Q: The target is the RNA polymerase sigma factor SigM from Planctomycetota, or possibly one domain of it, and the binder is a 66-residue minibinder.

Target: MLTIRTITEHLLQNRLALTSYIYSVTRNFHLAEDVFQEVCVKAVSQQHNFETRDHLSMWFRVSARNRAIDVIRAREGQYVGLSEDMLGLIEKNWDQAGDPHREKLMDSLRDCLATLTPRSQRIVKLRYFENRPGREVAELMGQKVESAYQAIARIHRILGDCISQKLGTETR

Starting binder: NEAIELFLFILSVVLKQGEEDKKKLYEELENIYEYYSENGELDDIDDFWQLILVILLKYYIKYYKK

The predicted pose of the binder on its target:
Amino acid sequence: MLTIRTITEHLLQNRLALTSYIYSVTRNFHLAEDVFQEVCVKAVSQQHNFETRDHLSMWFRVSARNRAIDVIRAREGQYVGLSEDMLGLIEKNWDQAGDPHREKLMDSLRDCLATLTPRSQRIVKLRYFENRPGREVAELMGQKVESAYQAIARIHRILGDCISQKLGTETR
Amino acid sequence: NEAIELFLFILSVVLKQGEEDKKKLYEELENIYEYYSENGELDDIDDFWQLILVILLKYYIKYYKK
Repeated sequence: MLTIRTITEHLLQNRLALTSYIYSVTRNFHLAEDVFQEVCVKAVSQQHNFETRDHLSMWFRVSARNRAIDVIRAREGQYVGLSEDMLGLIEKNWDQAGDPHREKLMDSLRDCLATLTPRSQRIVKLRYFENRPGREVAELMGQKVESAYQAIARIHRILGDCISQKLGTETR
Repeated sequence: NEAIELFLFILSVVLKQGEEDKKKLYEELENIYEYYSENGELDDIDDFWQLILVILLKYYIKYYKK
């Protein structure tokens, strides 16, 4: 049986991977962090149920997924998201970090960001990297809130087109 | 930035899947995007996750769906 110390160390050592899995369900990073912390507390309170680190990881992912779905249902009235089958595919492959495609994806993202106008690059910096809400982005950019959200949506479309085209070119 | 790392992991995992699994995943992603955009709730999804949806749906439509 795992000790409290071993459970805690395992969960913290794998925090990024476990939170990333939860994020695939919540699609909201702060909710994912909240769920991770909540299920960590549950894991410690049930310490006598875990024989191995693999058993702990499996239990954690199931418990976190269920809690994340409950959180979404409470906020939105229903869960509209990835099915259990698709979450299982993500879970199966998540432990295989170090994918060479990731370097190409980062390069593509960097290249595509560089094609944006200086104004759009500043919006991206404020919204994505400084985590400012859209109304604050609008204020700092000297524009209406509606205009800021429209600009963010356009940036998403431009980046999506750019990155998907680079991925298609790479697969040829 | 942890959101960027999550973005890269999800995108890389999806792109590694076989064609049948990709098709199912894209269909689910399309349904998610349509639901949240039709209900004006895209702000409930983080910007990097929205970018994941846009990239994967555009890639899928361009290269696999007619």

What is the site like?

A: The binder's three helices meet a broad, mostly helical surface. Nonpolar patches around target Y23, M86, L105, F129 and I163 lie among polar and charged groups. All structures and binding changes here come from a computational model assessing predicted interfaces, not from measurement. Each variant is compared with the parent sequence, the best design so far.

Q: What does Y59L do in binder helix 3?

A: It is predicted to improve binding and is kept. Leucine still rests against target S164 and L167 but gives up G168, suggesting that a smaller nonpolar group is enough. Contacts also shift elsewhere: binder N1, E5 and I10 reach target F129, L16 and Y23, respectively, while binder L15 leaves target L167.

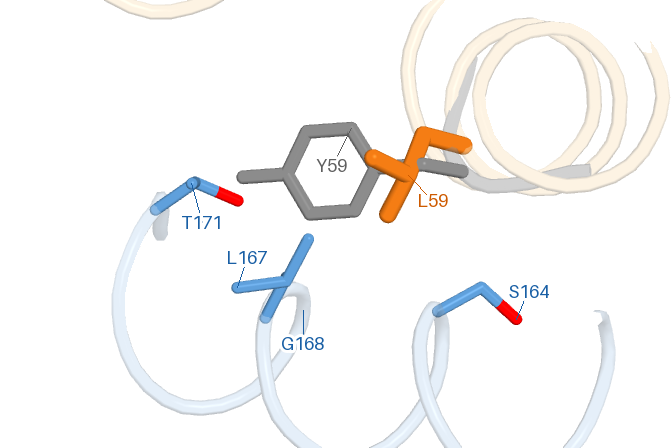
Y59L near target S164, L167 and G168, with the old side chain gray, the new one orange and target residues blue. Here and below, any dashes link polar atoms that lie close in one sampled model; the discussion ignores those that don't recur across predictions.

Q: What about L8V in helix 1 with Q17L in the following loop?

A: The pair ranks far lower. Binder L8 lies against target R102, L105 and M106, whereas valine finds no lasting contact, and the binder sits differently. Position 17 only grazes the target either way. Losing leucine's reach is a plausible cause, but the swaps are not separated.

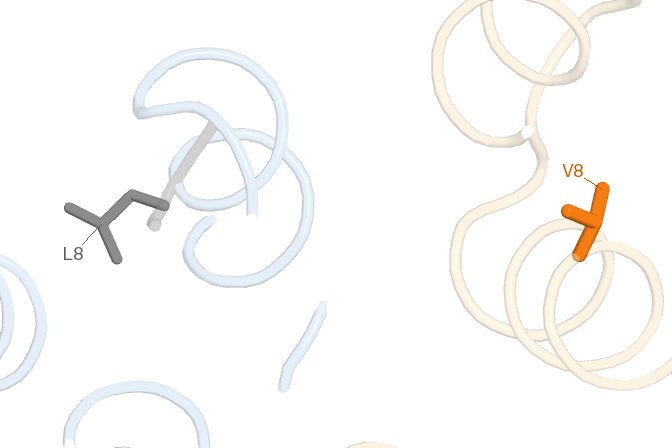
L8V, with the old binder laid onto the new pose and no target residue close enough to draw.

Q: And E28K in helix 2?

A: The predicted effect is strongly negative. The glutamate hydrogen-bonds to the side chain and backbone of target S83 and touches target M86. With lysine, the binder has no reliable placement, perhaps because lysine cannot accept those hydrogen bonds.

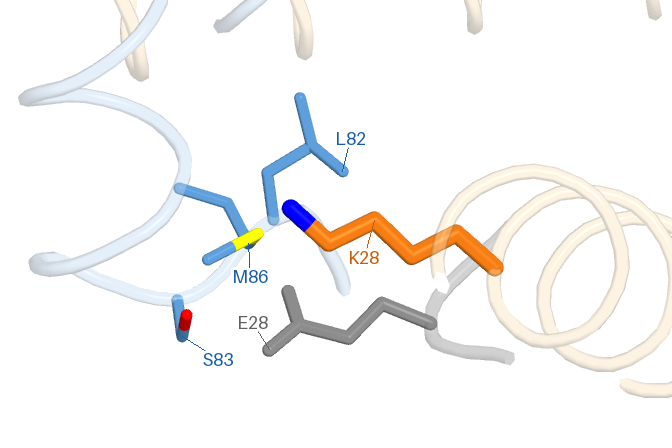
E28K laid onto the parent's pose, beside target L82, S83 and M86.

Q: How does D47Q fare in helix 3?

A: It is computed to be highly unfavorable. The aspartate forms a salt bridge with target R127, hydrogen-bonds to H156 and lies against Y128. The variant's position is uncertain, but a longer, neutral side chain would forfeit the charge pairing.

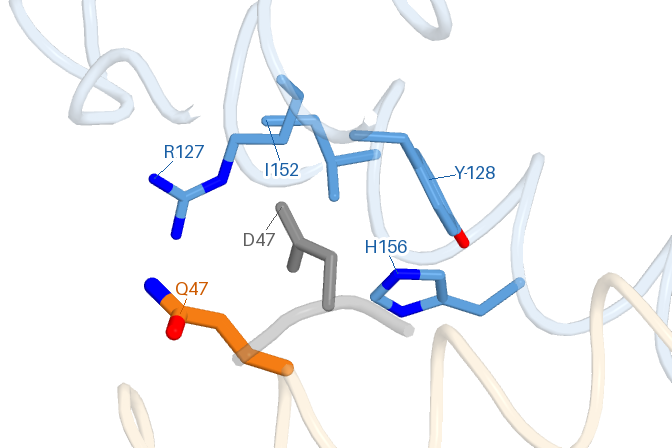
D47Q laid onto the parent's pose, near target R127, Y128 and H156.

Q: What happens with A3F in helix 1?

A: This swap is predicted to impair binding severely. Alanine just brushes target Y128, and phenylalanine yields no dependable complex. There may be too little room for a ring.

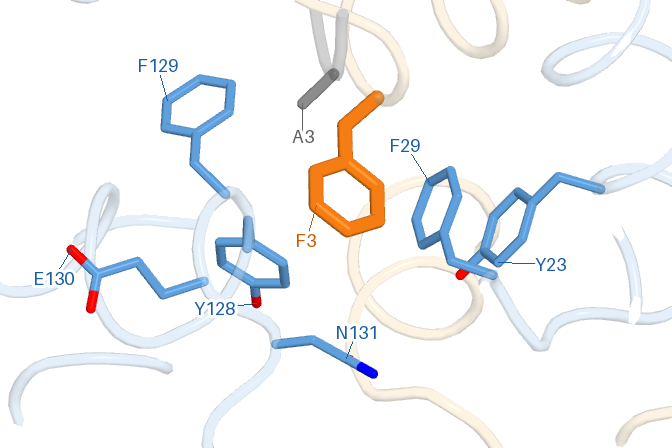
A3F among target Y23, F29, Y128 and F129.

Q: And L6K, in the same helix?

A: It ranks much lower. Leucine nestles among target T19, S20, Y23 and F29, while the lysine variant cannot be placed with confidence. Burying a long, charged side chain among uncharged neighbors is probably costly.

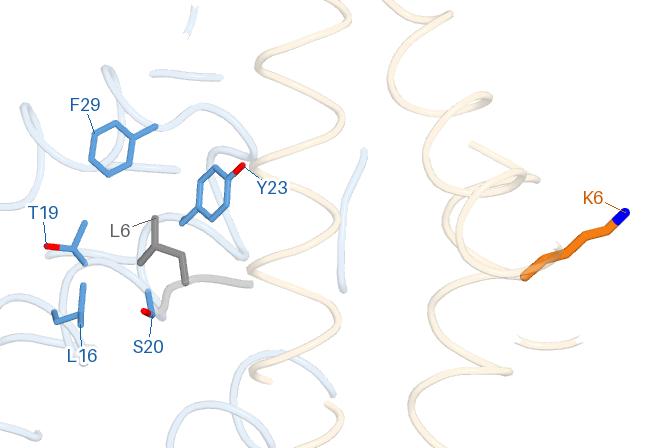
L6K laid onto the parent's pose, near target T19, S20, Y23 and F29.

Q: What of L15Y in helix 1 with K62F in helix 3?

A: Together they are computed to be very unfavorable. In the parent sequence, L15 contacts target L105, and K62 skims target G168. No convincing arrangement emerges with the aromatic replacements. Added bulk may be responsible, though neither swap can be blamed alone.

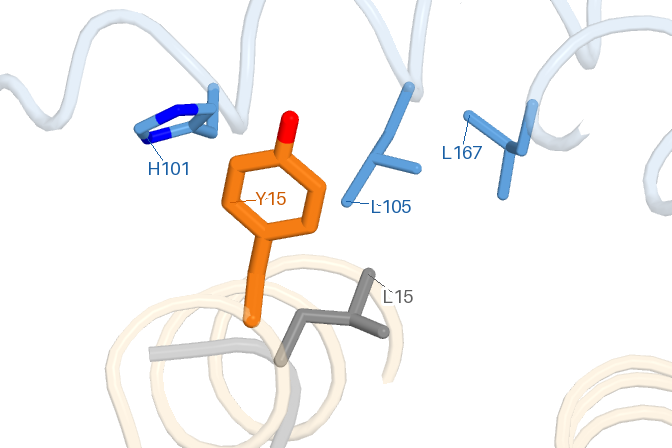
L15Y near target H101, L105 and L167.

Q: How about F48P in helix 3?

A: Its predicted effect is large and negative. The phenylalanine leans on target Y128 and F129, and the variant has no well-defined binding mode. Proline removes the aromatic surface and may also distort the helix.

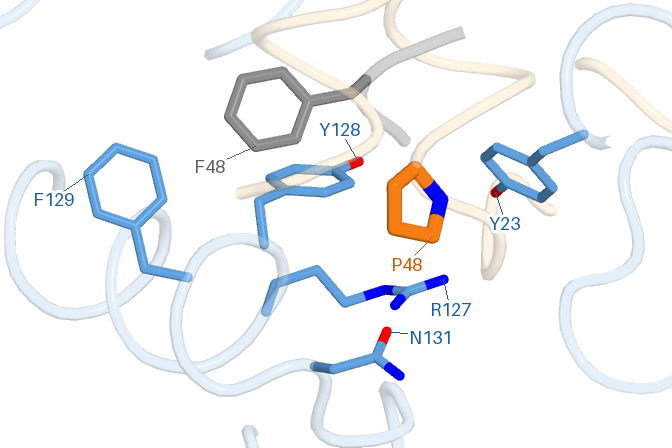
F48P beside target R127, Y128 and F129.

Q: What does Y35N do in helix 2?

A: It is predicted to impair binding greatly. Tyrosine hydrogen-bonds to target Q78 and covers V80. The variant's contacts are unresolved, but asparagine is probably too short to do both jobs.

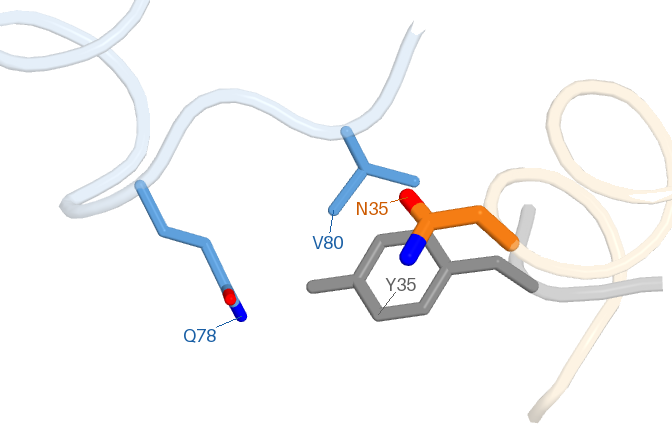
Y35N laid onto the parent's pose, beside target Q78 and V80.

Q: And V13I in helix 1 with V54Q in helix 3?

A: This variant ranks far below the parent sequence. Binder V13 fits against target I90 and N93, while binder V54 lightly touches target H156 and G160. With no trustworthy structure for the pair, crowding at 13 and added polarity at 54 both remain possible causes.

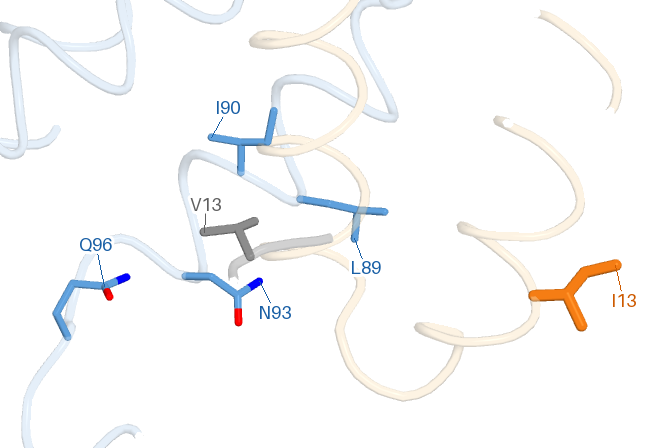
V13I laid onto the parent's pose, near target L89, I90 and N93.

Q: The parent sequence still carries only Y59L. What does L6N do to it?

A: It is computed to be favorable and is carried forward. Asparagine stays against target S20 and Y23 and adds a hydrogen bond to S20. Elsewhere, binder Q50 gains a hydrogen bond to target H156. Given the lysine result, this partly polar pocket seems to suit a compact, neutral side chain that can pair with a hydroxyl.

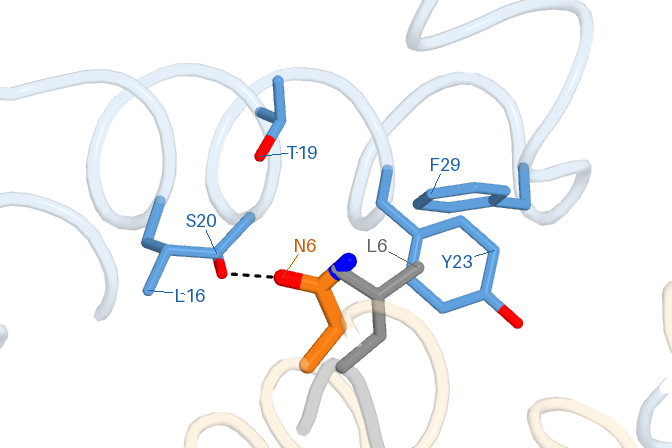
L6N among target T19, S20, Y23 and F29.

Q: What about I45V, in the loop before helix 3?

A: The predicted effect is sharply negative. Isoleucine rests on target R27, which valine hardly reaches. That packing may steady the loop, although so small a contact change does not fully explain the drop.

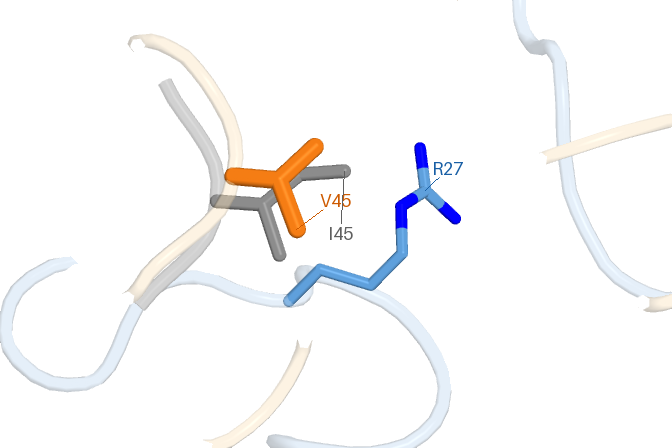
I45V beside target R27.

Q: How do L25I in helix 2 and D44K in that loop fare together?

A: They rank higher, and both join the parent sequence. Position 25 touches target M86 either way. Binder D44 sits near the like-charged target E76, whereas lysine lies against it, and binder E41 is no longer close to that charge. Binder N6 adds a hydrogen bond to target T19 and contact with F29, and binder K16 gains a salt bridge to target D99. Reduced repulsion is plausible, but neither swap is assessed alone.

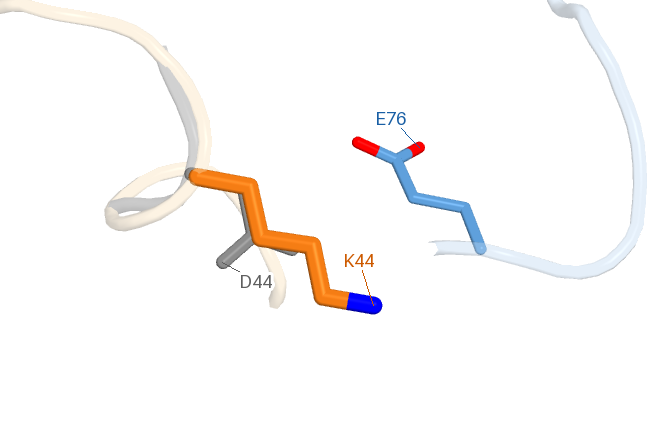
D44K beside target E76.

Q: And I4D in helix 1?

A: It is computed to be strongly unfavorable. Isoleucine contacts target M106 and F129, while aspartate holds no steady contact, presumably because charge suits this nonpolar patch poorly. Binder E5 also loses its salt bridge to target R102.

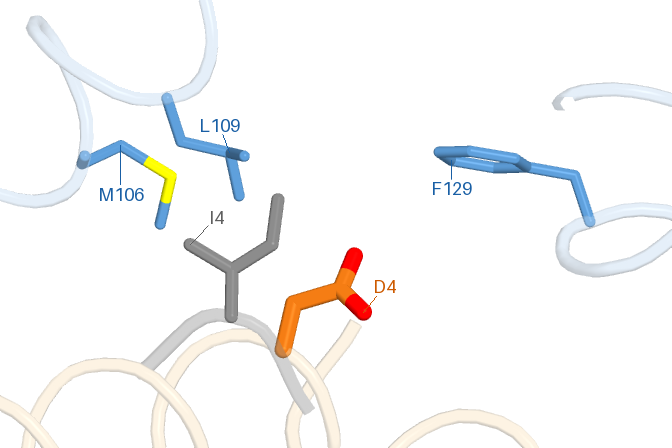
I4D near target M106, L109 and F129.

Q: What happens next door with E5Q?

A: It is predicted to improve binding and is retained. Glutamine keeps the contact with target L16 but gives up the salt bridge to R102. Binder F9 now meets both of those target residues, and binder Q17 hydrogen-bonds to the backbone of target L89. These gains may outweigh the lost charge pair.

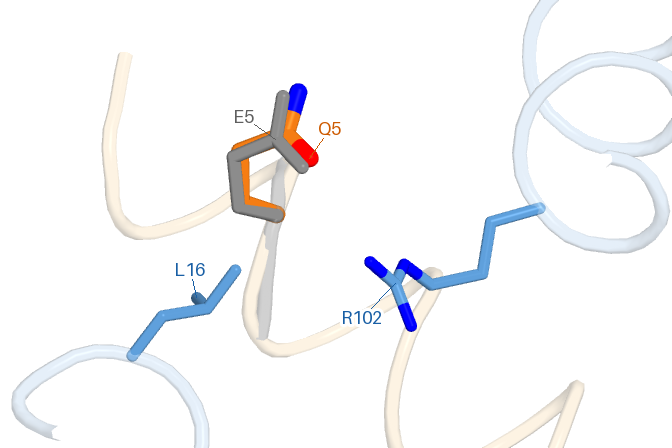
E5Q beside target L16 and R102.

Q: How about I55L in helix 3?

A: It ranks far lower. Leucine keeps the contacts with target I163 and S164 and adds L167, while binder D47 gains packing against target H156. However, binder F48 and L51 part from target F129 and Y128, respectively, and binder Q17 loses its hydrogen bond. The altered branching may nudge the helix out of place.

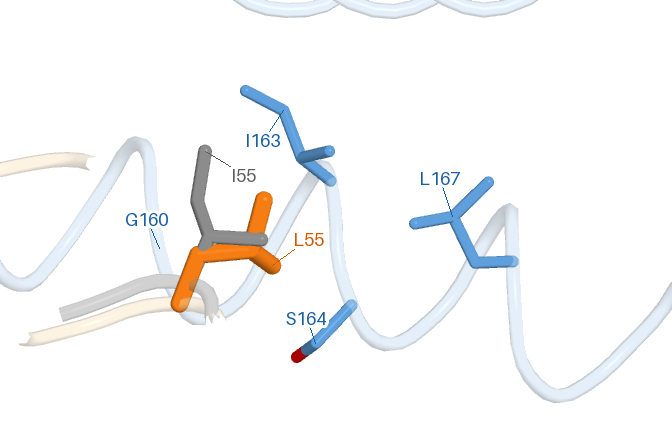
I55L near target I163, S164 and L167.

Q: Which design is best overall?

A: The one carrying E5Q, L6N, L25I, D44K and Y59L. It ranks far higher than the start, and its interface is confidently predicted.

Final binder: NEAIQNFLFILSVVLKQGEEDKKKIYEELENIYEYYSENGELDKIDDFWQLILVILLKLYIKYYKK

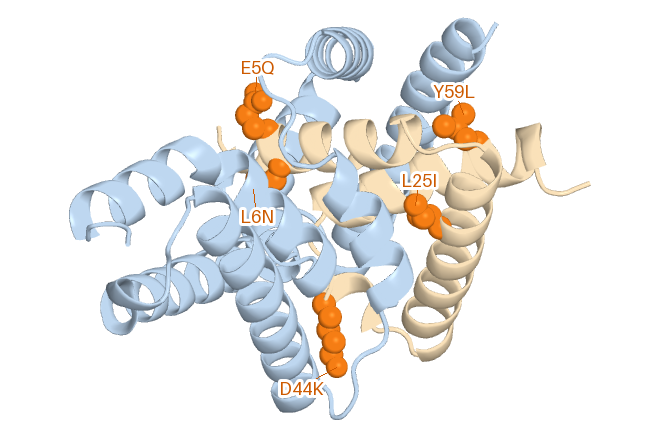
The final complex, with the target pale blue, the binder pale orange and side chains that differ from the start as orange spheres.

Q: What does this target want from a binder?

A: The predictions favor closely fitted nonpolar side chains at binder I4, I45, F48 and I55, probably L8 too, with leucine at 59 and a small residue at 3. They also favor matched polar partners: binder E28 with target S83, binder Y35 with target Q78, binder D47 with target R127 and H156, and binder N6 with target T19 and S20. Neutral glutamine is preferred at binder position 5, and lysine at 44 may suit target E76, though that evidence is shared with L25I.

They argue against a negative charge at binder position 4, lysine at 6 or 28, a bulky ring at 3 and proline at 48. Even conservative changes of length or branching, as at 45 and 55, can carry a large predicted cost.